# A minibinder across the helices and strands of ZapA

The surface of ZapA that this binder covers runs from a pair of β-strands near the N-terminus, through a short loop, and onto the neighbouring helices. It offers both exposed backbone and a mixture of nonpolar and charged side chains. This ZapA, a bacterial cell division protein, comes from Aerococcaceae, and the sequence may represent only one domain.

Target: MSEKRRFNVTIAGRPYTIVGERSNEHMEAVVELVNTQLSQLSELAPQLSIMDHSILMAVNAVSDQLVKEARIMELEAELEQLKVASTSSKLNANIPYRK

Starting 66-residue minibinder: MTKKEKKLLAAAIVLAFPSLDGSGPGASPYRVIIPPWDEDEKEPVEIEMNYDEARAVLDEYLRENA

Predicted complex (target, then binder):
């Protein structure tokens, strides 16, 4: 069981407290990214409310998570193939001592 | 800001914090403490949800506004 951490952050000018099991480094990186994305949305669509900006950000985050999950599955399959190939090479013991 | 809107805001925040350390989504809930929003509010609102619950909140909102 990981310890819960209390993280006091400012998001779009408002102070939130988020309690979770992530590191301070992870939380700081995410908050920086969130504020950057919200700032970009404010420039692109200044008429939209903070709620609409937050929804668009959430949709992008979910889309990105799905893409990364698919990529992780691809990489894990590739790693397993390489491990099998490496093991097969060692089992063949293909060293030419017998000419 | 309505209770429903605060729940949606909390969901958006939770969805922005995906697992980068390999724990996987939905492993642990986040507790989001939203400060008093309107002038007549005196106490913060605490909303707790994990990734899967936050996804459901977003999905319901999108269906209602389709």
């Amino acid at each position: 069981m990981s310890e819960k951490r209390r993280f006091n952050v400012t998001i779009a000018g408002r102070p939130y407290t988020i309690v979770g099991e992530r590191s301070n480094e992870h939380m700081e990186a995410v908050v920086e990214l969130v504020n950057t994305q919200l700032s970009q949305l404010s420039e692109l669509a200044p008429q939209l409310s903070i709620m609409d900006h937050s929804i668009l950000m959430a949709v992008n985050a979910v889309s990105d998570q799905l893409v990364k999950e698919a990529r992780i599955m691809e990489l894990e399959a590739e790693l397993e193939q390489l491990k099998v190939a490496s093991t097969s090479s060692k089992l063949n013991a293909n060293i030419p001592y017998r000419k | 800001m309505t209770k429903k809107e605060k729940k949606l805001l909390a969901a958006a925040i939770v969805l922005a914090f995906p697992s980068l350390d390999g724990s996987g989504p939905g492993a642990s809930p986040y507790r989001v403490i939203i400060p008093p929003w309107d002038e007549d509010e005196k106490e913060p609102v605490e909303i707790e949800m994990n990734y899967d619950e936050a996804r459901a909140v977003l999905d319901e909102y999108l269906r209602e506004n389709a």

All structures and outcomes here are computed, by predicting each complex and evaluating its interface, and none has been measured. Each variant is compared with the parent sequence, meaning the best design up to that point. Residues belong to the binder unless labelled as the target's.

## The binder's first helix, loop and strand

D21→E lengthens an acidic side chain in the loop after the first helix. The starting design cannot be placed reliably on ZapA, so D21 has no contacts to assign. The variant is a poorer predicted binder. Its placement is also uncertain, leaving no structural explanation.

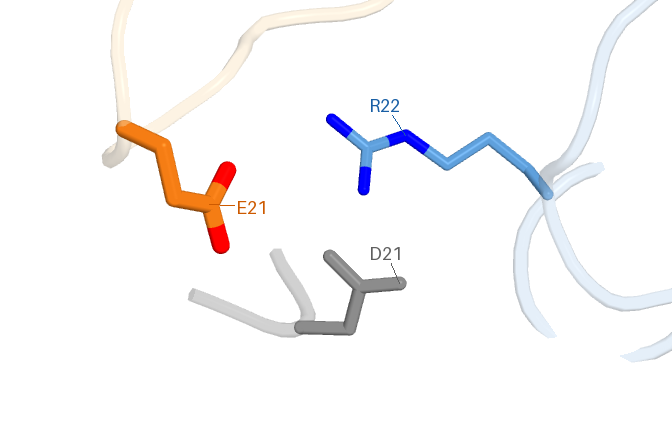
D21→E near target R22, with the old binder laid onto the new pose, the old side chain in gray, the new one in orange and target residues in blue. Dashes in these pictures mark polar contacts in a single prediction; the description keeps to bonds found in a majority of the models.

L8→R puts a long, charged side chain into the first helix, in place of a leucine whose partners are likewise undefined. This is predicted to destabilize the complex. The binder still has no dependable position, so a cost from losing nonpolar surface is only a guess.

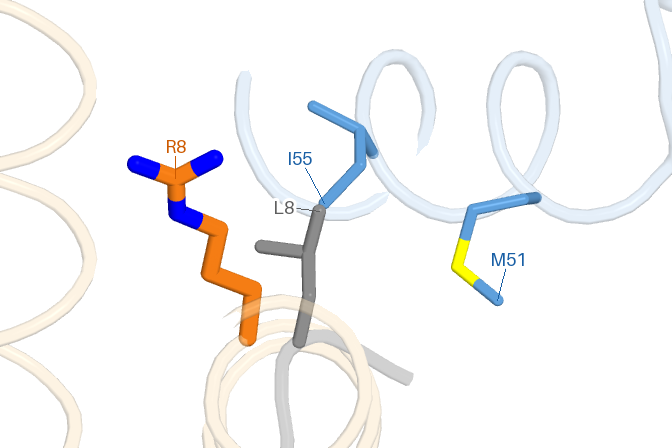
L8→R, shown with target M51 and I55.

Y30→F removes the hydroxyl from an aromatic ring in the first strand, again with no established contacts beforehand. The mutation is predicted to stabilize the complex, and the variant becomes the parent sequence. A credible binding mode now emerges, with F30 against target G20 and R22. Glycine leaves room for a ring to lie close to the backbone, and the hydroxyl may have been awkward to accommodate there without a hydrogen-bond partner.

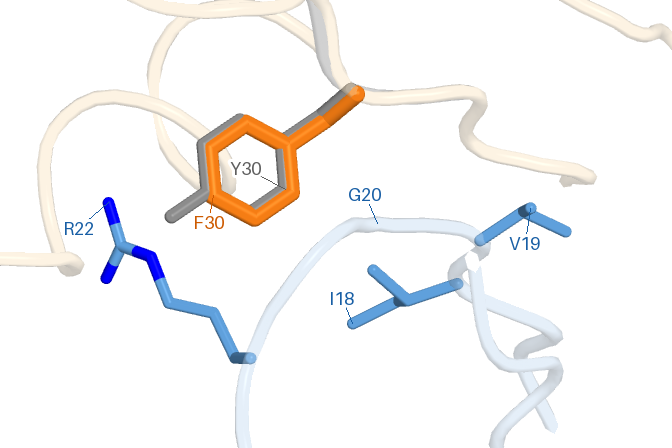
Y30→F beside target I18, V19, G20 and R22.

The next variant combines F17→Y, L20→F and Y51→K. In the first helix, F17 rests on target I18, M27 and V30, and L20 lies against target R22. Y51, in the second helix, grazes target V62 and Q65. The result is a much poorer predicted binder, with no well-defined placement. Bringing a hydroxyl into the nonpolar surroundings of position 17 is a plausible cause, but the extra bulk at 20 or the charge at 51 could equally be responsible.

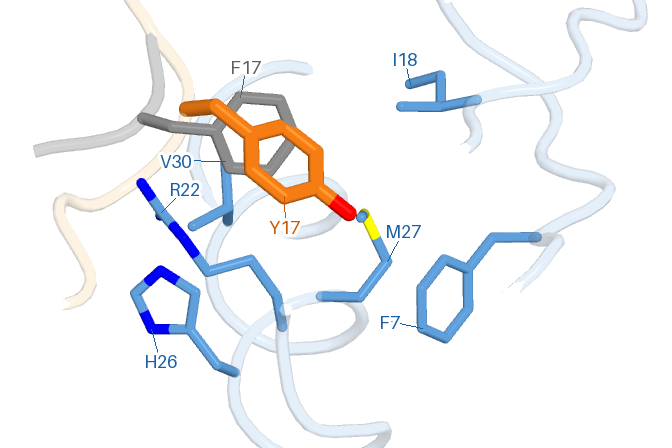
F17→Y among target I18, M27 and V30, with the variant laid onto the earlier design's pose.

## The first helix against the target's nonpolar face

L9→I changes the branching of a side chain that contacts target Y16 and M51. It gives a better predicted binder and is carried forward. I9 keeps the same partners, while elsewhere F17 gains contact with target R22 and Y51 settles against target Q65. Perhaps the different shape seats the helix a little differently, since the local contacts alone do not explain the gain.

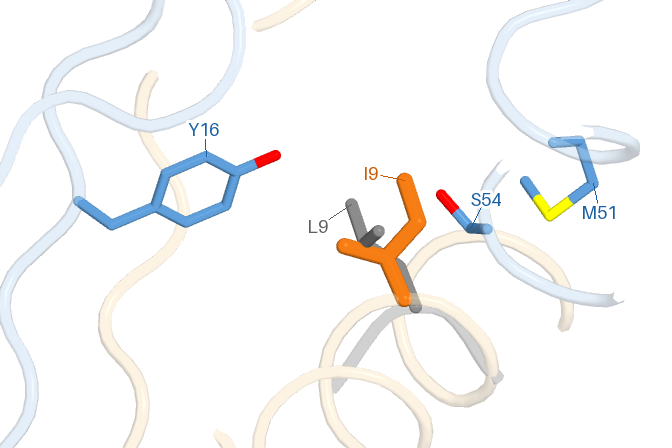
L9→I with target Y16, M51 and S54.

L15→K replaces a leucine that leans on target V62. The mutation is predicted to destabilize the complex severely, and the binder's position becomes uncertain. Lysine has a long aliphatic stem, but its charged tip needs water or a polar partner, and a valine surface probably serves it badly.

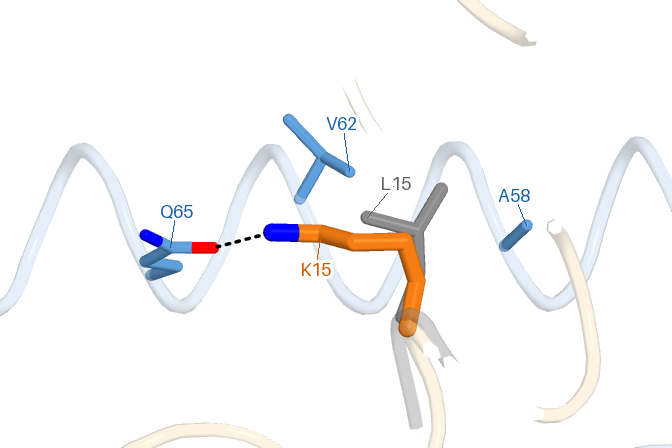
L15→K facing target A58, V62 and Q65.

I9→L, F30→Y and K42→E come together. I9 touches target Y16 and M51, F30 covers target I18, G20 and R22, and the loop residue K42 makes no consistent contact. This is a far poorer predicted binder that cannot be docked with confidence. The first two mutations restore the starting residues, which may be enough to account for the loss, and the effect of the charge reversal cannot be separated from theirs.

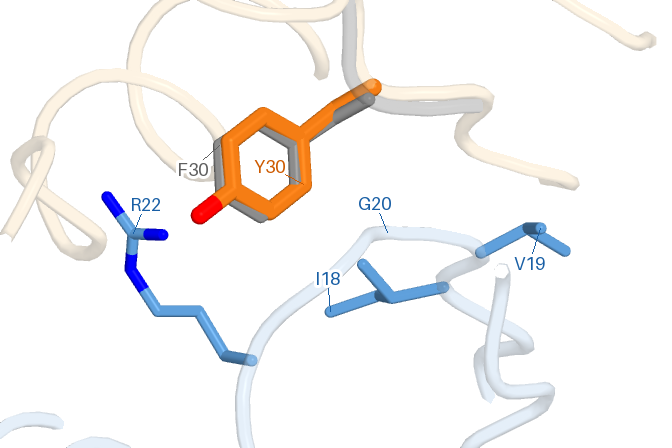
F30→Y next to target I18, V19, G20 and R22.

## The helix end and loop near target R22

L20→A trims a residue at the end of the first helix that has no persistent target contact in the current parent sequence. The change is predicted to destabilize the complex greatly, and no reliable arrangement remains. Direct contacts do not explain this. In this sequence, the leucine may help shape the turn out of the helix.

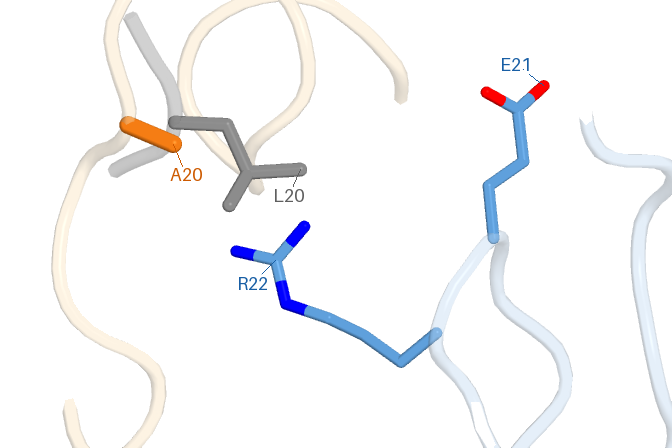
L20→A near target E21 and R22.

P18→A removes a proline whose backbone accepts a hydrogen bond from target R22. The variant is a poorer predicted binder. A18 only brushes target R22 and Q65, and its neighbours rearrange. F17 gains a backbone hydrogen bond to target H26 and contact with target V31, while S19 hydrogen-bonds to the backbone of target A61. Meanwhile F17 loses target R22, S28 loses target E21 and F30 loses target G20. Releasing the proline's constraint seems to shift the binder toward the target's helices, here at the expense of its hold around the target's loop.

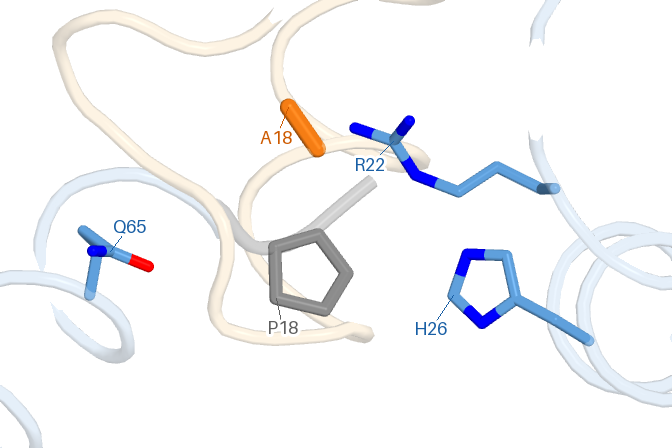
P18→A with target R22, H26 and Q65.

A27→S adds a hydroxyl to a loop residue with no regular partner on the target. Predicted binding is essentially unchanged, and the parent sequence stays as it is. S27 also stays clear of ZapA, as would suit a solvent-facing position, although L62 loses its contact with target V59.

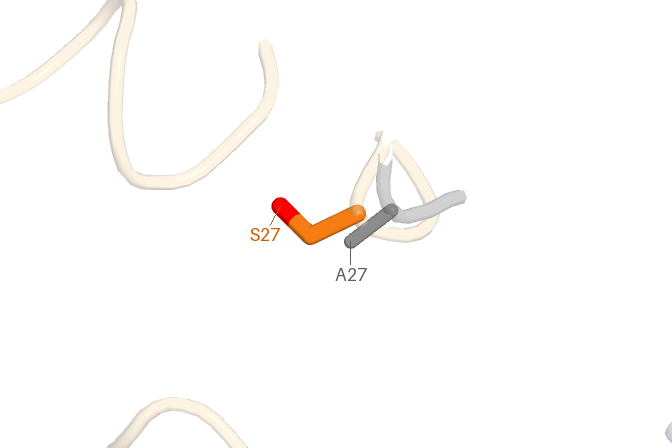
A27→S, with no target residue close enough to be drawn.

F17→M, A27→S and Y61→R are then tried as a set. F17 contacts target I18, R22, H26, M27 and V30, A27 is away from the interface, and Y61 in the second helix lies on target I55. Together they are predicted to stabilize the complex, and all three enter the parent sequence. M17 keeps the nonpolar partners I18, M27 and V30 on the target and makes a backbone hydrogen bond to target H26. R61 still meets target I55, presumably through its aliphatic stem, and S27 remains free. The P18 hydrogen bond to target R22 and the Y51 contact with target Q65 are lost.

A flexible methionine may fit this patch more easily than a rigid ring, and arginine can cover an isoleucine while keeping its charge in water. Since A27→S made little difference alone, these two are the likelier contributors, but neither is isolated.

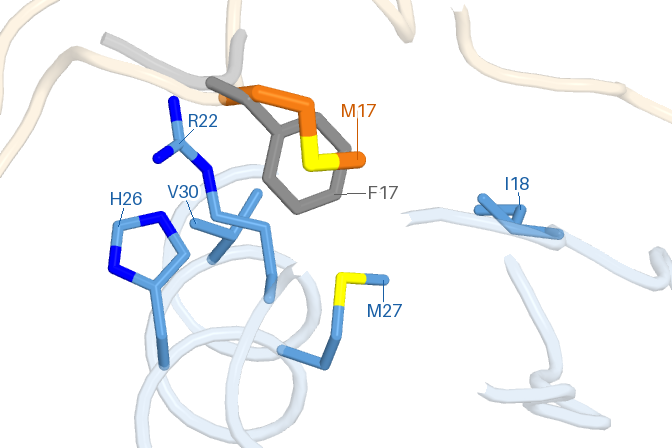
F17→M among target I18, R22, H26, M27 and V30.

## Where the target's strands meet its helices

M17→D, P18→E and F30→W alter both sides of this junction. M17 sits on target I18, M27 and V30 with its backbone bonded to target H26, P18 skims target R22 and Q65, and F30 lies against target G20 and R22. The combination is predicted to be strongly destabilizing, and the binding mode dissolves into uncertainty. Burying aspartate in a nonpolar patch is the most obvious liability, though the second acid or the larger ring could also contribute.

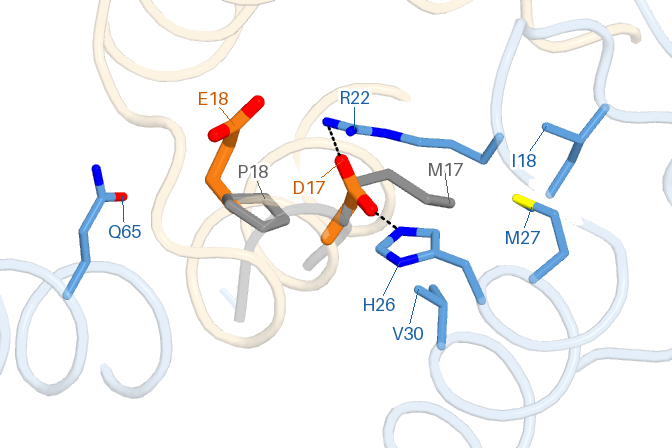
M17→D and P18→E with target I18, R22, H26, M27, V30 and Q65.

L15→A shortens the side chain that meets target V62. This makes a much poorer predicted binder, with no trustworthy position on ZapA. Alanine introduces no charge, yet it fares badly just as lysine does. The two results suggest that position 15 needs a side chain that is both nonpolar and large enough to fill the space.

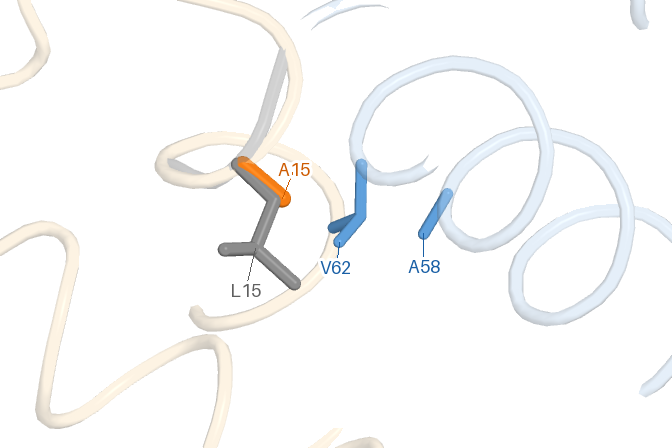
L15→A opposite target A58 and V62.

L20→Q is paired with P25→S. L20 now lightly touches target A29 and K68, while the backbone of P25, in the loop, hydrogen-bonds to target R22. The pair is predicted to destabilize the complex sharply, leaving its geometry unresolved. Serine can offer the same backbone carbonyl but may not hold it in place as proline does. The glutamine's share of the loss is unknown.

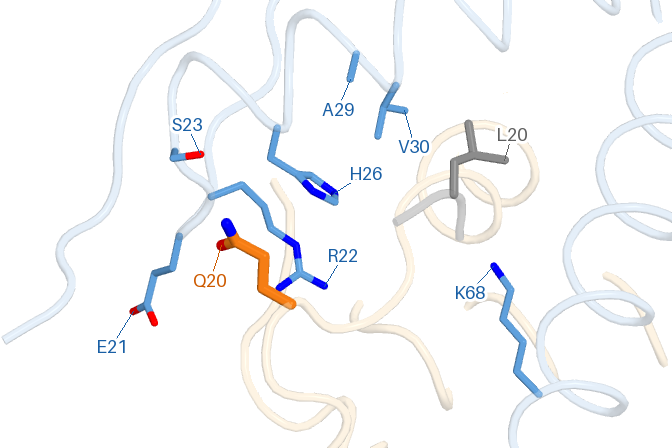
L20→Q near target R22, H26, A29 and K68, with the variant laid onto the earlier design's pose.

S19→D places a negative charge near the end of the first helix, where the serine has no lasting target contact. A poorer predicted binder results. D19 makes only glancing contact with target R22 and Q65, with no salt bridge. Y51 gains packing and a hydrogen bond with target Q65, but M17 loses its backbone bond to target H26. Aspartate is generally unfavorable at a helix's C-terminal end, and it may disturb this one.

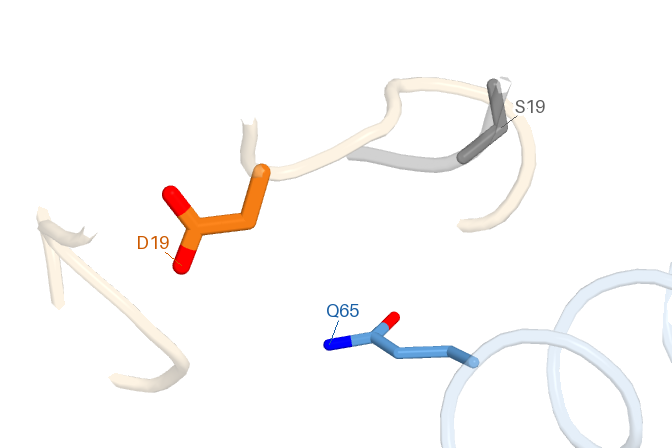
S19→D near target Q65, with the old binder laid onto the new pose.

S28→K replaces a loop serine that touches and hydrogen-bonds to target E21. The mutation is predicted to destabilize the complex. K28 does form a salt bridge with that glutamate, and P18 recovers its backbone bond to target R22, but M17 loses both target I18 and the bond to target H26. An exposed ion pair is often worth little, and here it apparently fails to repay the disturbance around position 17.

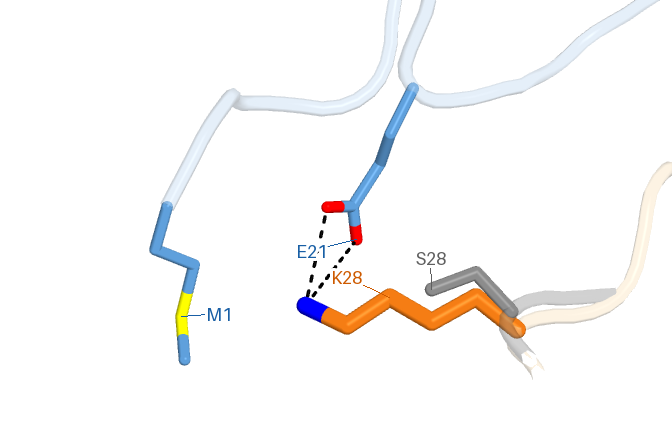
S28→K with target M1 and E21.

P18→A and L20→A return in combination, on the parent sequence that now carries M17, S27 and R61. Both old residues make only marginal contact, P18 with target R22 and Q65, and L20 with target A29 and K68. The double mutant is a better predicted binder and becomes the parent sequence. A18 remains peripheral, but the backbone of A20 hydrogen-bonds to target K68. A12 and L15 gain contact with target A58, and S19 with target Q65, while M17 loses target I18 and L62 loses target V59.

The first helix seems to settle closer to the target's long helix. Each alanine was unfavorable alone in an earlier background, so the gain may depend on their pairing, on the intervening mutations, or on both.

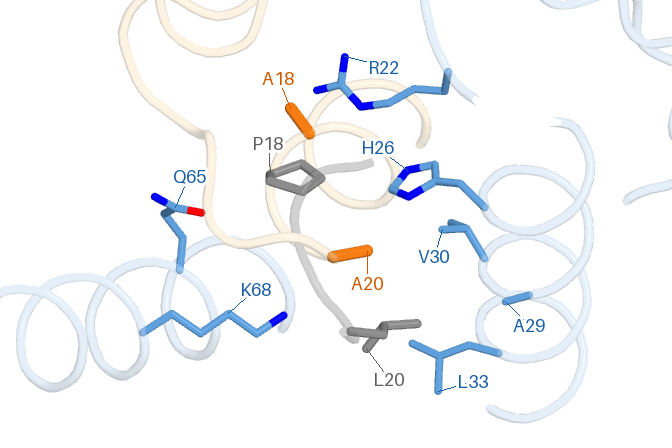
P18→A and L20→A with target R22, H26, A29, Q65 and K68.

## The helical surface around target A58

A12→Y comes with N65→S. A12 fits against target S54 and A58, whereas N65, at the end of the second helix, just reaches target I55. The variant is a far poorer predicted binder and has no convincing placement. Small residues facing one another let helices approach closely, so a tyrosine at 12 probably wedges them apart, although the serine is not tested separately.

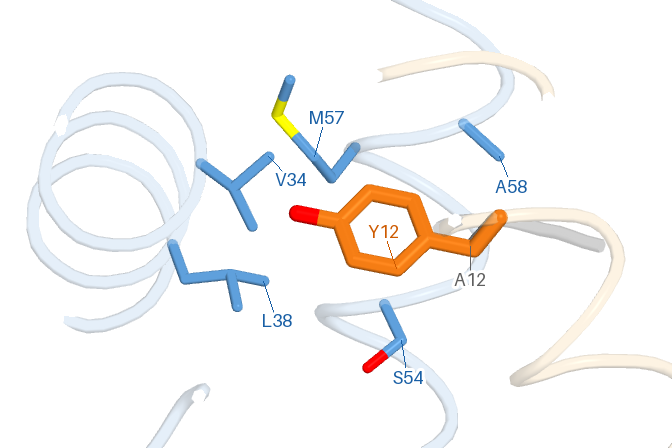
A12→Y facing target V34, L38, S54, M57 and A58.

L58→W enlarges a second-helix residue that rests against target A58 and V59. It is predicted to destabilize the complex heavily, and the binder again lacks a defined position. Tryptophan keeps the site largely nonpolar, so the likely problem is that its broad, rigid ring does not fit where leucine does.

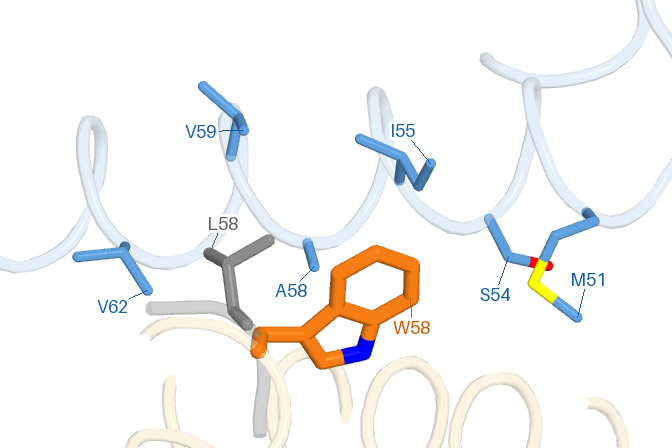
L58→W against target I55, A58, V59 and V62.

## The whole interface

The best design is the variant that introduced A18 and A20 together. It carries L9→I, F17→M, P18→A, L20→A, A27→S, Y30→F and Y61→R, and is a far better predicted binder than the starting design, with a confidently modelled interface.

Final sequence: MTKKEKKLIAAAIVLAMASADGSGPGSSPFRVIIPPWDEDEKEPVEIEMNYDEARAVLDERLRENA

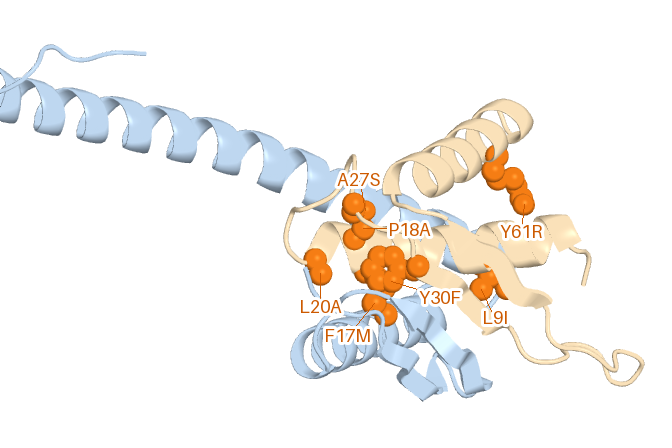
The whole final complex, with the target in pale blue, the binder in pale orange and side chains that differ from the start as orange spheres.

The predictions favor a nonpolar helical face with closely matched side-chain sizes. L8 covers target M51 and I55, I9 bridges target Y16 and M51, and I13 meets target I11, Y16 and I18. Position 12 appears to need a small residue opposite target S54 and A58, while leucine suits position 15 against target A58 and V62, and position 58 against target A58 and V59. A flexible nonpolar residue at 17 fits target M27 and V30, though its benefit is seen only alongside other mutations.

At the target's strand edge, the model pairs the backbones of R31 and I33 with target V19 and T17. Phenylalanine is preferred to tyrosine at 30, over target G20 and R22, and W37 lies against target R14, Y16 and I50. Polar contacts surround the helix end: D21 forms a salt bridge with target R22, and the backbones of M17 and A20 bond to target H26 and K68. Alanines at 18 and 20 are favored as a pair in this final background.

The predictions argue against charge on the nonpolar face, shrinking position 15, and large rings near target A58. They also disfavor adding a salt bridge at the rim when it comes at the cost of the contacts around position 17.